Minibinder variants against a Hyphomicrobiales ferredoxin subunit

A phenylalanine on a strand, with an arginine two positions further on, marked the target site in this notebook. The target was a nitrite reductase/ring-hydroxylating ferredoxin subunit from Hyphomicrobiales, a family of proteins that carry electrons on an iron-sulfur cluster. The binder was a minibinder of 85 residues. Every shift in binding noted here reflects how a structure prediction model scored the variant's interface; the structures were computed too, and nothing was measured.

Target sequence: MSFEAGWYAVAIAEGLEPGTSAGTRLFDKEIVVWRDQDGASHAWEDRCPHRGMRLSFGFVRGNHIACLYHGWQYDTAGQCRYIPAHPNLEVPDTIKVVTYPSAEAGGLVWIWSEMTTEAPVPPPADFAARPVRSLYVERSAESIAAAFVSGALGDFEASGPSVFETVIDGARLRLALQPFTAERSALHIVRLGGEADPTAIAAWSEGLRRGLEAPLPVRCAAPAAHAGA

Starting binder sequence: MFFDLEKLVEFVMELAEEYEDELDPFQSIVIKLDDGNKMKIKADDDRELVISVELEDEEDDEYVGFLFTYDKKTKELTVEIFDEG

Here is the predicted structure of the unmutated complex.
């Protein structure tokens, strides 16, 4: 097993504006990531405890997420605070969303991959970084990590099981790997230093996605009669 | 309280057609509307786009929610409408 419980990046932090939310997936679990009006980010199970609608379909109202279905609102700790059909009700403390430990560091939003009150280890250390982009790749995280370690797609240095660094056109880049499903992953790319032509970085990143999605070399099987792309 | 559902459906259909090949699976974006309201488009998988919209009825301080599902193969759009009250 290549990927254990740990901190995983799930978004480029600057891409999550105050008062917005987005749905994502980590190890096939649906997650809503959102930023409150005070600028803090949060990560929750993407499921309203009322009727199970995905909270990522809803919208941020003030410092609450409102579920799209019935408008139930949850504060930054995931506690339900308002039920529009019963506006004068003091909402019971038992109505709450299950949350992930989260932190921001290095231009990325990180979550601890288990829904616990605290992560057992500290989040990644912070540092200055600038957003580049996210790639969505039709390959398992294990395949992507193996391709990076092999050197087939260039010189990448691992700085953790899901974090890699490289230099492209004079810019030092960090790529954080997010396992979505058994067949799909995201790579969140930030620039740690240096300057590069944005067109060169864009071209490189599209070439990287294509290289990662290319058919794997045949190991013990006949070369594919299938049209490996 | 007031919106033209027919116009909203036409707008959402146009967006779905525009984005049906632009988003990777599970990718989502937020689109800000002219009046400060927001719309989200998400590719749920290779088959569907899910578009959520929330409009505020300023007279009642209530919101009306819309969940559109666009099927990329059939090109059909369906909607569910949610009232808070």
């Amino acid at each position: 097993m290549s990927f254990e419980a740990g901190w995983y990046a799930v978004a480029i932090a600057e891409g999550l504006e105050p008062g917005t939310s987005a749905g994502t997936r980590l190890f096939d679990k649906e997650i809503v990531v959102w930023r409150d009006q005070d600028g803090a980010s949060h990560a929750w199970e993407d499921r309203c405890p009322h009727r199970g609608m995905r909270l990522s379909f809803g919208f941020v109202r003030g410092n609450h997420i409102a579920c799209l279905y019935h408008g139930w609102q949850y504060d930054t700790a995931g506690q339900c605070r308002y039920i529009p059909a019963h506006p004068n009700l003091e909402v019971p403390d038992t109505i709450k969303v299950v949350t992930y430990p989260s932190a921001e560091a290095g231009g990325l939003v990180w979550i601890w991959s288990e829904m616990t009150t605290e992560a057992p280890v500290p989040p990644p250390a912070d540092f200055a970084a600038r957003p580049v982009r996210s790639l969505y790749v039709e390959r398992s995280a294990e395949s992507i990590a193996a391709a990076f370690v092999s050197g087939a797609l260039g010189d990448f240095e691992a700085s953790g099981p899901s974090v890699f660094e490289t230099v492209i056109d004079g810019a030092r880049l960090r790529l954080a790997l997010q396992p979505f499903t058994a067949e799909r992953s995201a790579l969140h790319i930030v620039r740690l230093g240096g300057e590069a032509d944005p067109t060169a970085i864009a071209a490189w990143s599209e070439g990287l996605r294509r290289g990662l999605e290319a058919p794997l070399p045949v190991r013990c099987a006949a070369p594919a009669a299938h049209a490996g792309a | 309280m007031f919106f033209d559902l027919e116009k909203l459906v036409e707008f959402v259909m146009e967006l779905a057609e525009e984005y049906e090949d632009e988003l990777d699976p599970f990718q989502s974006i937020v689109i800000k509307l002219d009046d400060g309201n927001k719309m989200k488009i998400k590719a749920d998988d290779d088959r569907e786009l899910v578009i959520s919209v929330e409009l505020e009825d300023e007279e009642d301080d209530e919101y009306v929610g819309f969940l559109f599902t666009y099927d990329k193969k059939t090109k059909e759009l369906t909607v569910e409408i949610f009232d808070e009250g």

The phenylalanine was the target's F59 and the arginine its R61. In the starting model, binder residues K38, K40, S52 and E54 lay against F59, and E54 and E84 paired with R61. Binder F82 sat among the target's M53, L68 and Y69, while V50 and L67 covered its F57. Binder K32 paired with the target's E17, and D44 with its R54. This design was the first reference.

The first variant carried K32L and F66M. K32, on the binder's first strand, formed a salt bridge with the target's E17; F66, on the fourth, only grazed the target's L68. Variant K32L with F66M, scored against the target: a predicted loss in affinity. L32 had no steady partner, and M66 grazed L68 much as before. Binder E84 also lost its salt bridge with R61. Leucine carries no charge to offer E17, which probably contributed. The reference stayed as it was.

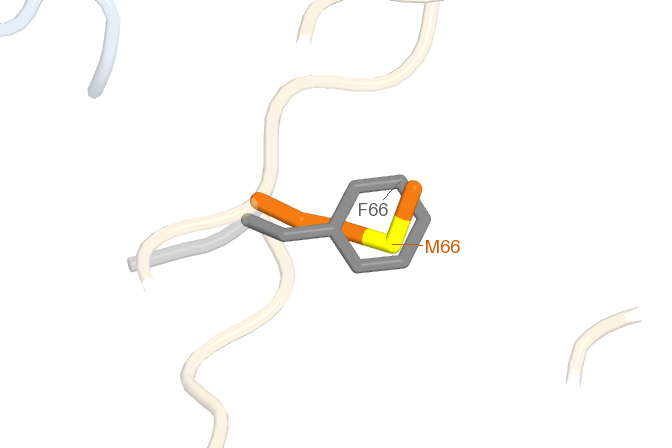
Close-up of F66M, with the old side chain gray and the new one orange; no target residue is close enough to be drawn in blue. The close-ups each come from a single predicted structure, whose polar contacts are dashed; some don't hold up in repeat predictions, and the text doesn't count them.

The next variant carried L23E and E84Q, both in binder loops. L23 had no steady contact. E84 formed a salt bridge with the target's R61 and lay against its G71 and P84. Entry for L23E with E84Q; relative to the reference, predicted binding improved. E23 formed a salt bridge with the target's R209. Q84 hydrogen-bonded to R61 and to the backbone of L68, and touched H70 and G71. A new acid facing a basic residue was a likely help, though the two changes were not separated. Both were carried forward.

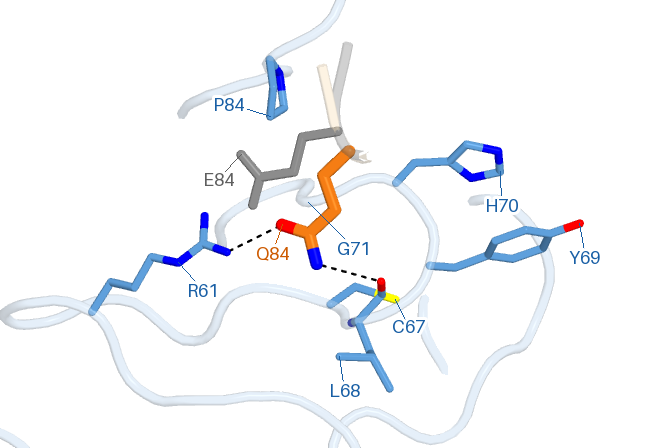
Close-up of E84Q with the target's R61, C67, L68, Y69, H70, G71 and P84.

The next variant carried S52I and F82R. S52, on the third strand, hydrogen-bonded to the backbone of the target's F57 and lay against F59. F82, on the fifth, contacted the target's M53, L68 and Y69. Under S52I with F82R, the predicted affinity of this binder moved far downward. The model could not place the variant reliably, so no new contacts could be read. Arginine puts a charge where an aromatic ring had met largely nonpolar side chains, a plausible cause, but S52I may have been as harmful. The reference was kept.

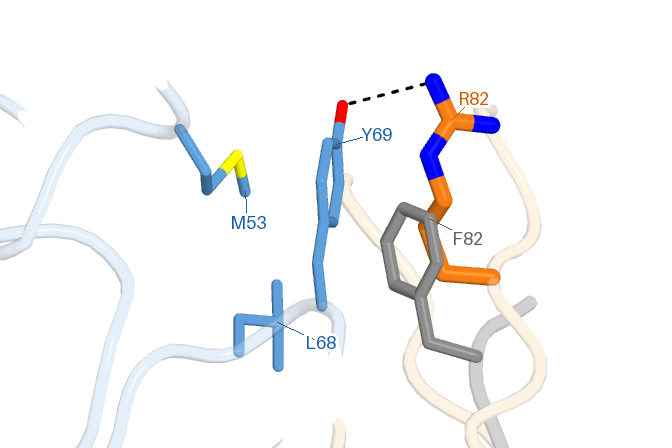
Close-up of F82R with the target's M53, L68 and Y69.

The next variant carried E54S, F66Y and Q84M. E54, on the third strand, touched F59 and formed a salt bridge with R61. F66 grazed L68, and Q84 held its hydrogen bonds to R61 and the L68 backbone. Variant E54S with F66Y and Q84M, scored against the target: a predicted loss in affinity. S54 still touched F59 but had only a hydrogen bond to R61, Y66 still grazed L68, and M84 kept only H70. Methionine's nonpolar side chain could not replace the hydrogen bonds of Q84, which may account for part of the loss. The reference did not change.

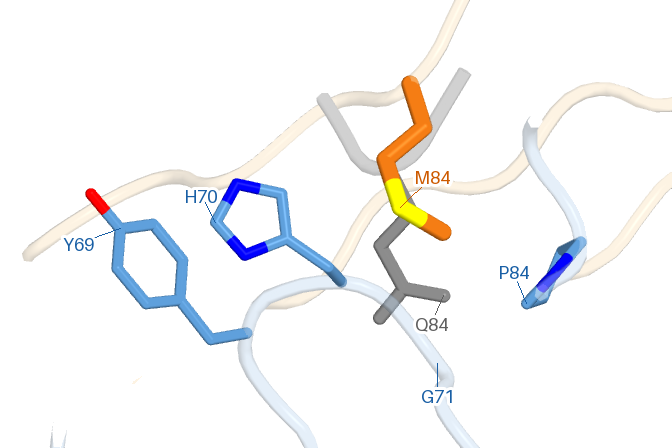
Close-up of Q84M, the old binder laid onto the new pose, with the target's Y69, H70, G71 and P84.

The next variant carried D44E and E54Y. D44, on the second strand, formed a salt bridge with the target's R54; E54 held F59 and R61 as before. Entry for D44E with E54Y; relative to the reference, predicted binding deteriorated sharply. E44 kept the salt bridge with R54. Y54 touched F59 and R61 and hydrogen-bonded to R61, and binder E56 picked up a salt bridge with that arginine, while Q84 lost its hydrogen bond there. These contacts do not explain so large a fall. The reference stood.

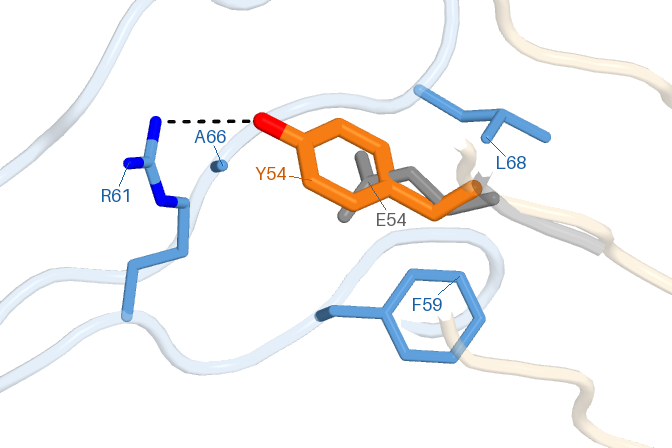
Close-up of E54Y with the target's F59, R61, A66 and L68.

The next variant carried S28N, D44Q and G85N. S28, in a loop, touched the target's A22; D44 paired with R54; G85, the last residue, came only near the target's P84. Under S28N with D44Q and G85N, the predicted affinity of this binder moved upward. N28 kept A22 and added a hydrogen bond to the backbone of the target's G23. Q44 gave up the salt bridge and lay against F57, and N85 stayed peripheral. The extra polar contact from N28 may have helped, but the three changes came together. All were carried forward.

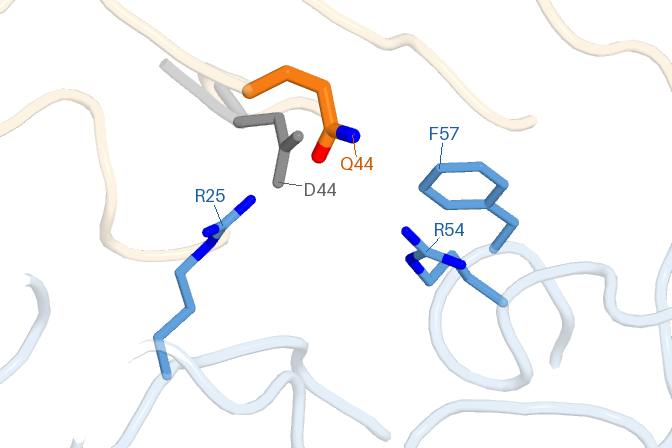
Close-up of D44Q with the target's R25, R54 and F57.

The next variant carried E54L and L67W. E54 again touched F59 and paired with R61; L67, on the fourth strand, lay against the target's F57 and L68. Variant E54L with L67W, scored against the target: a large predicted loss in affinity. L54 still touched F59 and R61, and W67 reached M53 as well as F57 and L68. Yet Q84 lost its hydrogen bonds to R61 and the L68 backbone. Leucine cannot pair with a charged arginine, which may have been part of the cost. The reference was unchanged.

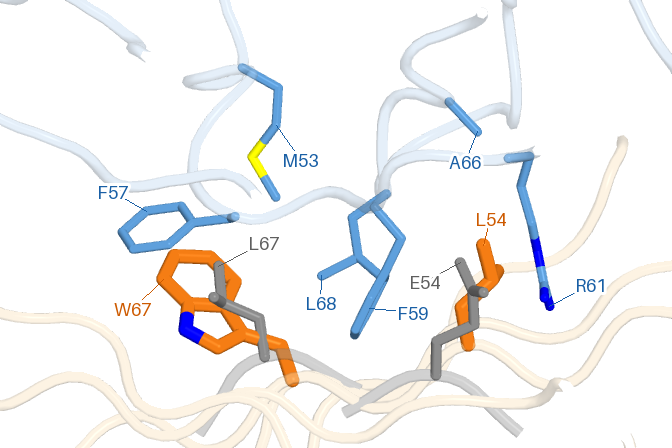
Close-up of L67W and E54L with the target's M53, F57, F59, R61, A66 and L68.

The next variant carried N28Y and V53K. N28 touched A22 and hydrogen-bonded to the G23 backbone; V53, on the third strand, lay only at the fringe of F59 and L68. Entry for N28Y with V53K; relative to the reference, predicted binding deteriorated greatly. No trustworthy placement came back, so the new contacts are unknown. Tyrosine is much bulkier than asparagine and may not have fitted, though V53K could equally have been at fault. The reference remained.

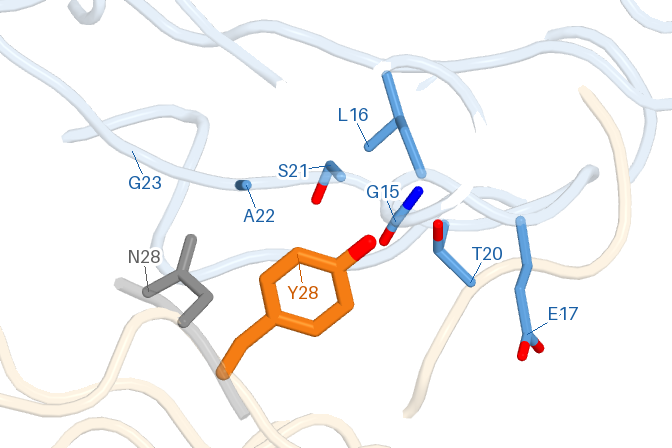
Close-up of N28Y, the variant laid onto the earlier design's pose, with the target's G15, L16, E17, T20, S21, A22 and G23.

The next variant carried E23W and S52W. E23 formed a salt bridge with the target's R209, though it also lay near the like-charged E206. S52 hydrogen-bonded to the F57 backbone and touched F57 and F59. Under E23W with S52W, the predicted affinity of this binder moved far downward. Again the model settled on no dependable arrangement. Tryptophan is far larger than serine, so crowding at position 52 is a fair guess, but the changes were not separated. The reference was retained.

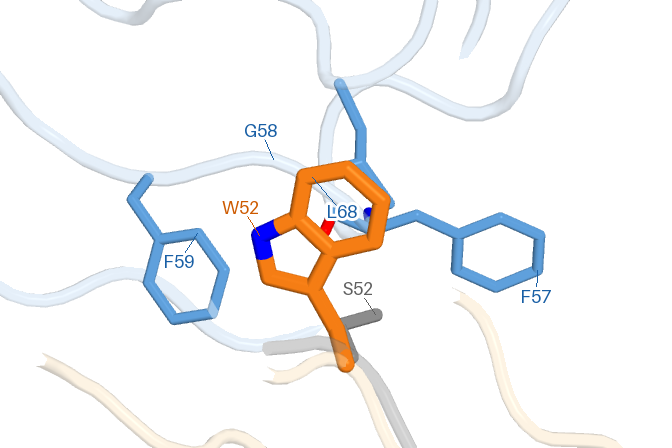
Close-up of S52W, the variant laid onto the earlier design's pose, with the target's F57, G58, F59 and L68.

The next variant carried D24Q and V50I. D24, in a loop, formed salt bridges with the target's R133 and R209 and contacted Y136, including its backbone. V50, on the third strand, lay against F57. Variant D24Q with V50I, scored against the target: a predicted gain in affinity. Q24 merely grazed Y136, and I50 stayed on F57. Binder K40 gained a hydrogen bond to the V60 backbone, and Q44 one to S56. E23 now paired with both R133 and R209 and held Y136, which probably offset what D24 gave up. Both changes were carried forward.

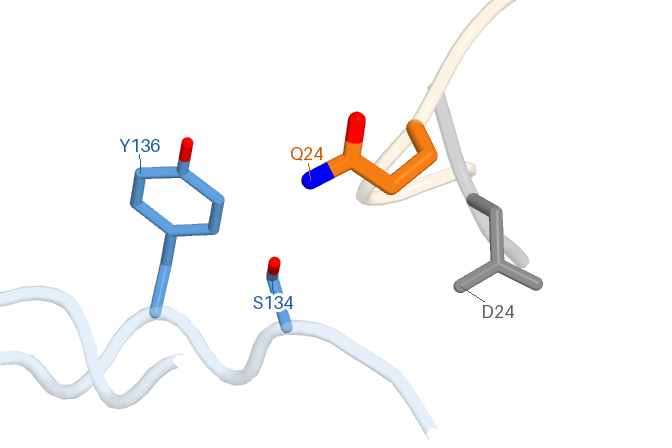
Close-up of D24Q, the old binder laid onto the new pose, with the target's S134 and Y136.

The next variant carried E23L and Q84N. E23 held R133, R209 and Y136; Q84 held R61, the L68 backbone, H70 and G71. Entry for E23L with Q84N; relative to the reference, predicted binding deteriorated badly. L23 had no steady contact, while N84 kept hydrogen bonds to R61 and the L68 backbone. The whole binder shifted on the target. The missing negative charge at position 23 is the likelier cause, since N84 kept most of its contacts. The reference stayed in place.

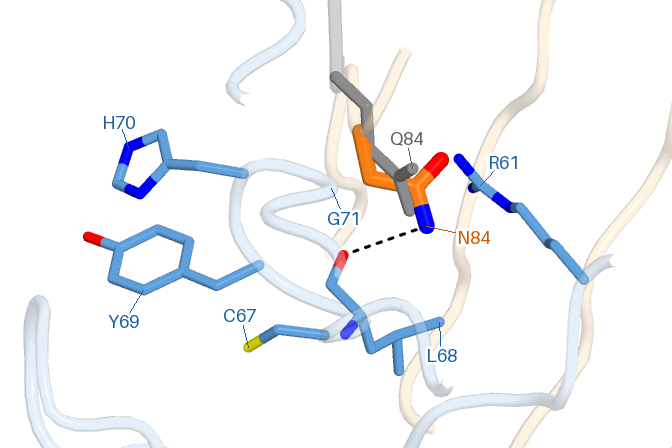
Close-up of Q84N with the target's R61, C67, L68, Y69, H70 and G71.

The next variant carried E23M and F82K. E23 had the same partners, and F82 still sat among M53, L68 and Y69. Under E23M with F82K, the predicted affinity of this binder moved far downward. M23 found no steady partner, K82 kept only Y69, and the binder shifted again. Two sets of contacts were lost at once, so the fall cannot be divided between them. The reference held.

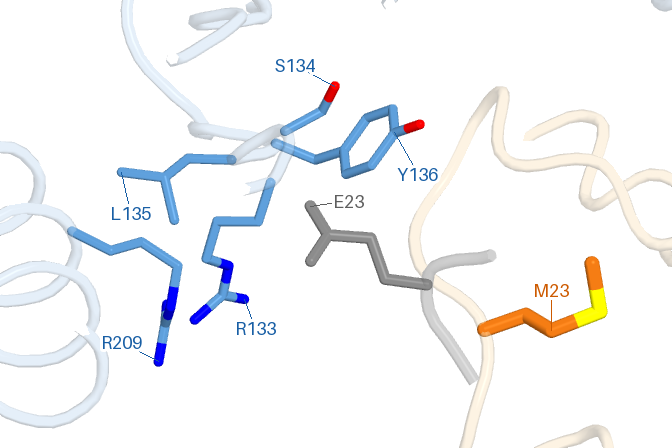
Close-up of E23M with the target's R133, S134, L135, Y136 and R209.

The next variant carried E23P and R47E. E23 was as before; R47, in a loop, formed a salt bridge with the target's D28 but lay near its like-charged R25. Variant E23P with R47E, scored against the target: no clear predicted change in affinity. P23 lost both arginines but still touched Y136, and E47 had no steady contact. The surviving contact with Y136, absent with L23 and M23, may have softened the loss of charge. Neither change was carried forward.

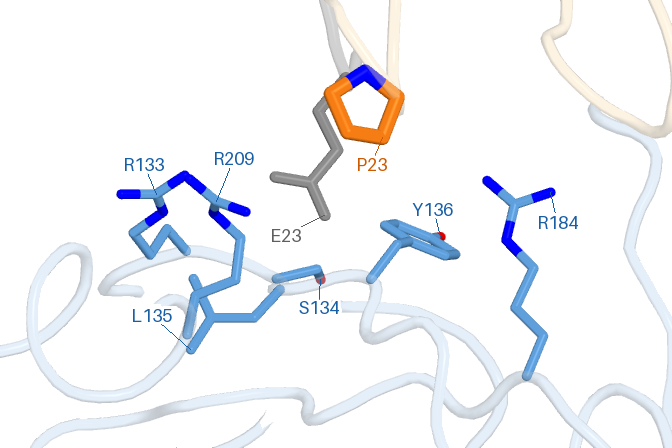
Close-up of E23P with the target's R133, S134, L135, Y136, R184 and R209.

The next variant carried E23Q, I41A and V53K. E23 held R133, R209 and Y136, whereas I41, on the second strand, and V53 made only marginal contact with F59, V53 also with L68. Entry for E23Q with I41A and V53K; relative to the reference, predicted binding deteriorated severely. Q23 and A41 had no steady contact, K53 stayed marginal, and the binder shifted. Glutamine is polar but uncharged, so it could not keep the salt bridges; the other changes may also have contributed. The reference was not replaced.

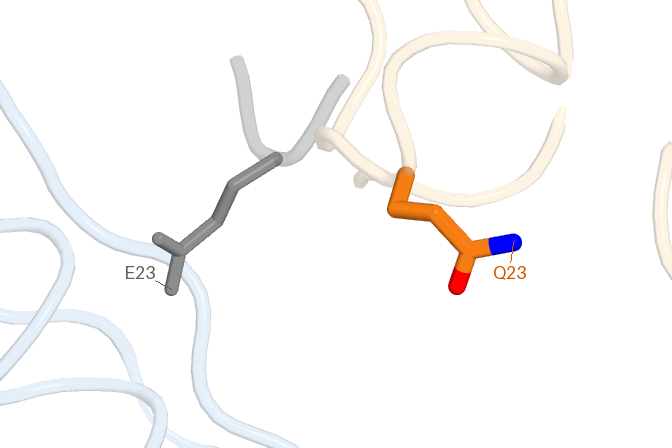
Close-up of E23Q, the old binder laid onto the new pose; no target residue is close enough to be drawn.

The next variant carried K42N and Q84E. K42, on the second strand, hydrogen-bonded to the target's S21 and to the backbones of S56 and G58, and lay against F59. Q84 held R61, the L68 backbone, H70 and G71. Under K42N with Q84E, the predicted affinity of this binder moved far downward. N42 touched only F57, E84 had no steady contact, and the binder shifted. Asparagine is shorter than lysine and probably could not span the same contacts. The reference persisted.

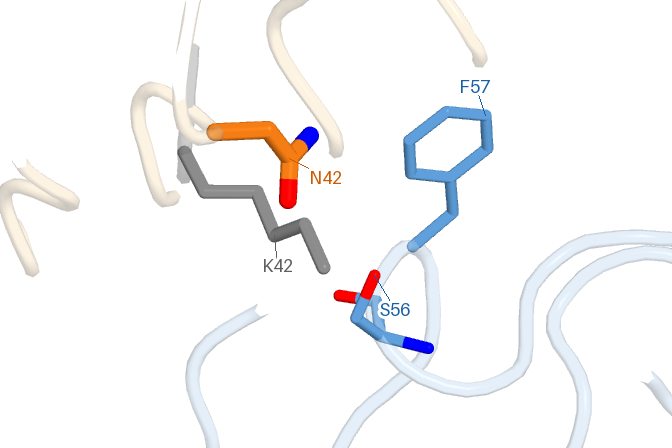
Close-up of K42N, the old binder laid onto the new pose, with the target's S56 and F57.

The next variant carried E23M, K40M and D46S. E23 was as before. K40, on the second strand, touched F59 and hydrogen-bonded to the V60 backbone. D46, in a loop, paired with the target's R25 and R54, touched F180, and hydrogen-bonded through its own backbone to R184. Variant E23M with K40M and D46S, scored against the target: a predicted loss in affinity. M23 had no steady contact, M40 kept only F59, S46 stayed at the margin, and the binder shifted. Two acids facing arginines were gone, a likely part of the cost. The reference was kept.

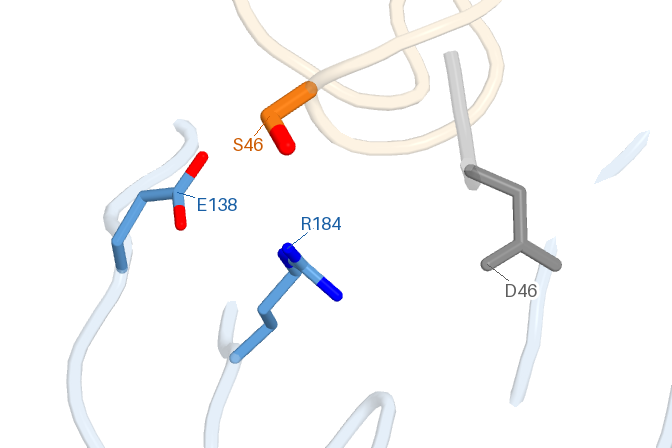
Close-up of D46S, the old binder laid onto the new pose, with the target's E138 and R184.

The next variant carried K42S and D46G. K42 held S21, F59 and the S56 and G58 backbones, and D46 held R25, R54, F180 and R184. Entry for K42S with D46G; relative to the reference, predicted binding deteriorated heavily. S42 had no steady contact, G46 only grazed R184, and the binder shifted. Both replacements are small and uncharged, so neither could supply the lost salt bridges or the lysine's reach. The reference stayed.

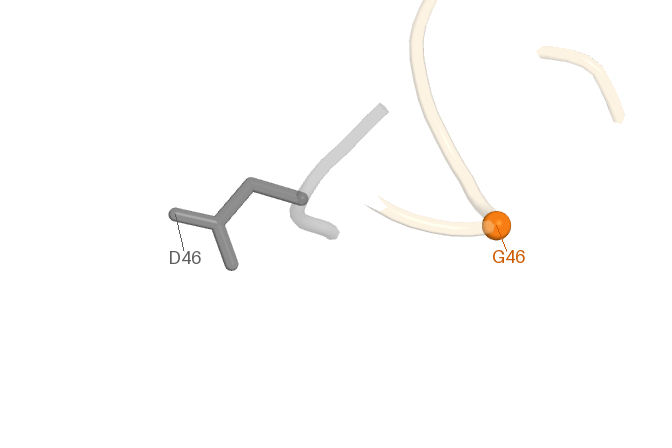
Close-up of D46G, the old binder laid onto the new pose; no target residue is close enough to be drawn.

The next variant carried I50Y and F66D. I50 lay against F57, and F66 only grazed L68. Under I50Y with F66D, the predicted affinity of this binder moved downward. Y50 still lay against F57 and D66 still grazed L68, but E23 lost Y136 and Q84 lost its hydrogen bond to R61. The contacts at the changed positions do not explain the result. The reference was unchanged.

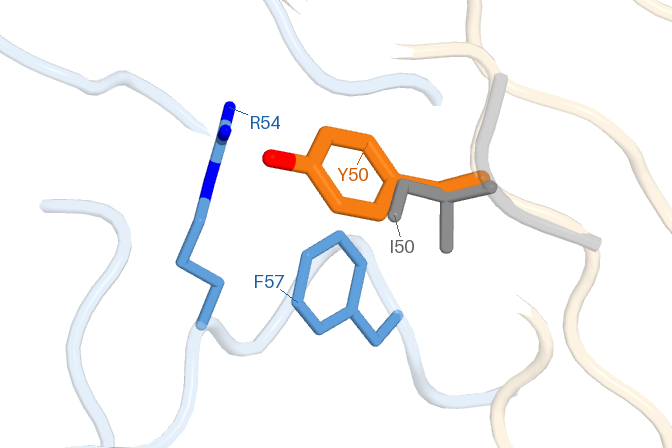
Close-up of I50Y with the target's R54 and F57.

The best design overall was therefore the one that first carried D24Q and V50I, on top of L23E, S28N, D44Q, E84Q and G85N. Its predicted binding was far better than that of the starting design, and its modelled interface was confident.

Final binder sequence: MFFDLEKLVEFVMELAEEYEDEEQPFQNIVIKLDDGNKMKIKAQDDRELIISVELEDEEDDEYVGFLFTYDKKTKELTVEIFDQN

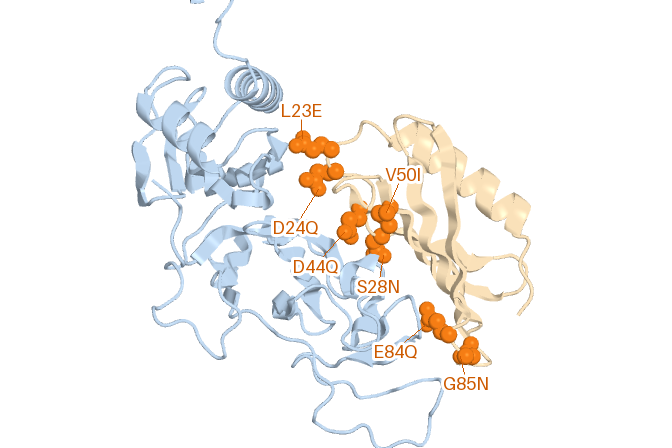
The whole final complex, target pale blue and binder pale orange, with side chains that differ from the start as orange spheres.

The predictions favor a binder that meets this target's arginines with well-placed acids and its phenylalanines with a snug strand surface. Position 23 suited glutamate, facing R133, R209 and Y136; tryptophan, leucine, methionine and glutamine all came with losses, and only proline, alongside R47E, held level. D46 served R25 and R54, and its replacement by serine or glycine came with losses. E54 served F59 and R61, and serine, tyrosine and leucine all fared worse there. An acid was not needed everywhere, since D44Q and D24Q each arrived with a gain.

Position 42 favored a long, basic lysine over asparagine or serine. Position 52 favored a small serine over isoleucine or tryptophan, position 50 a compact aliphatic residue over tyrosine, and position 82 phenylalanine over arginine or lysine. At position 84, glutamine, reaching R61 and the L68 backbone, did better than methionine, asparagine or glutamate. Lysine at position 53 and tyrosine at position 28 are best avoided. All of these changes were tried in company, so each lesson is a leaning of the predictions, not an isolated effect.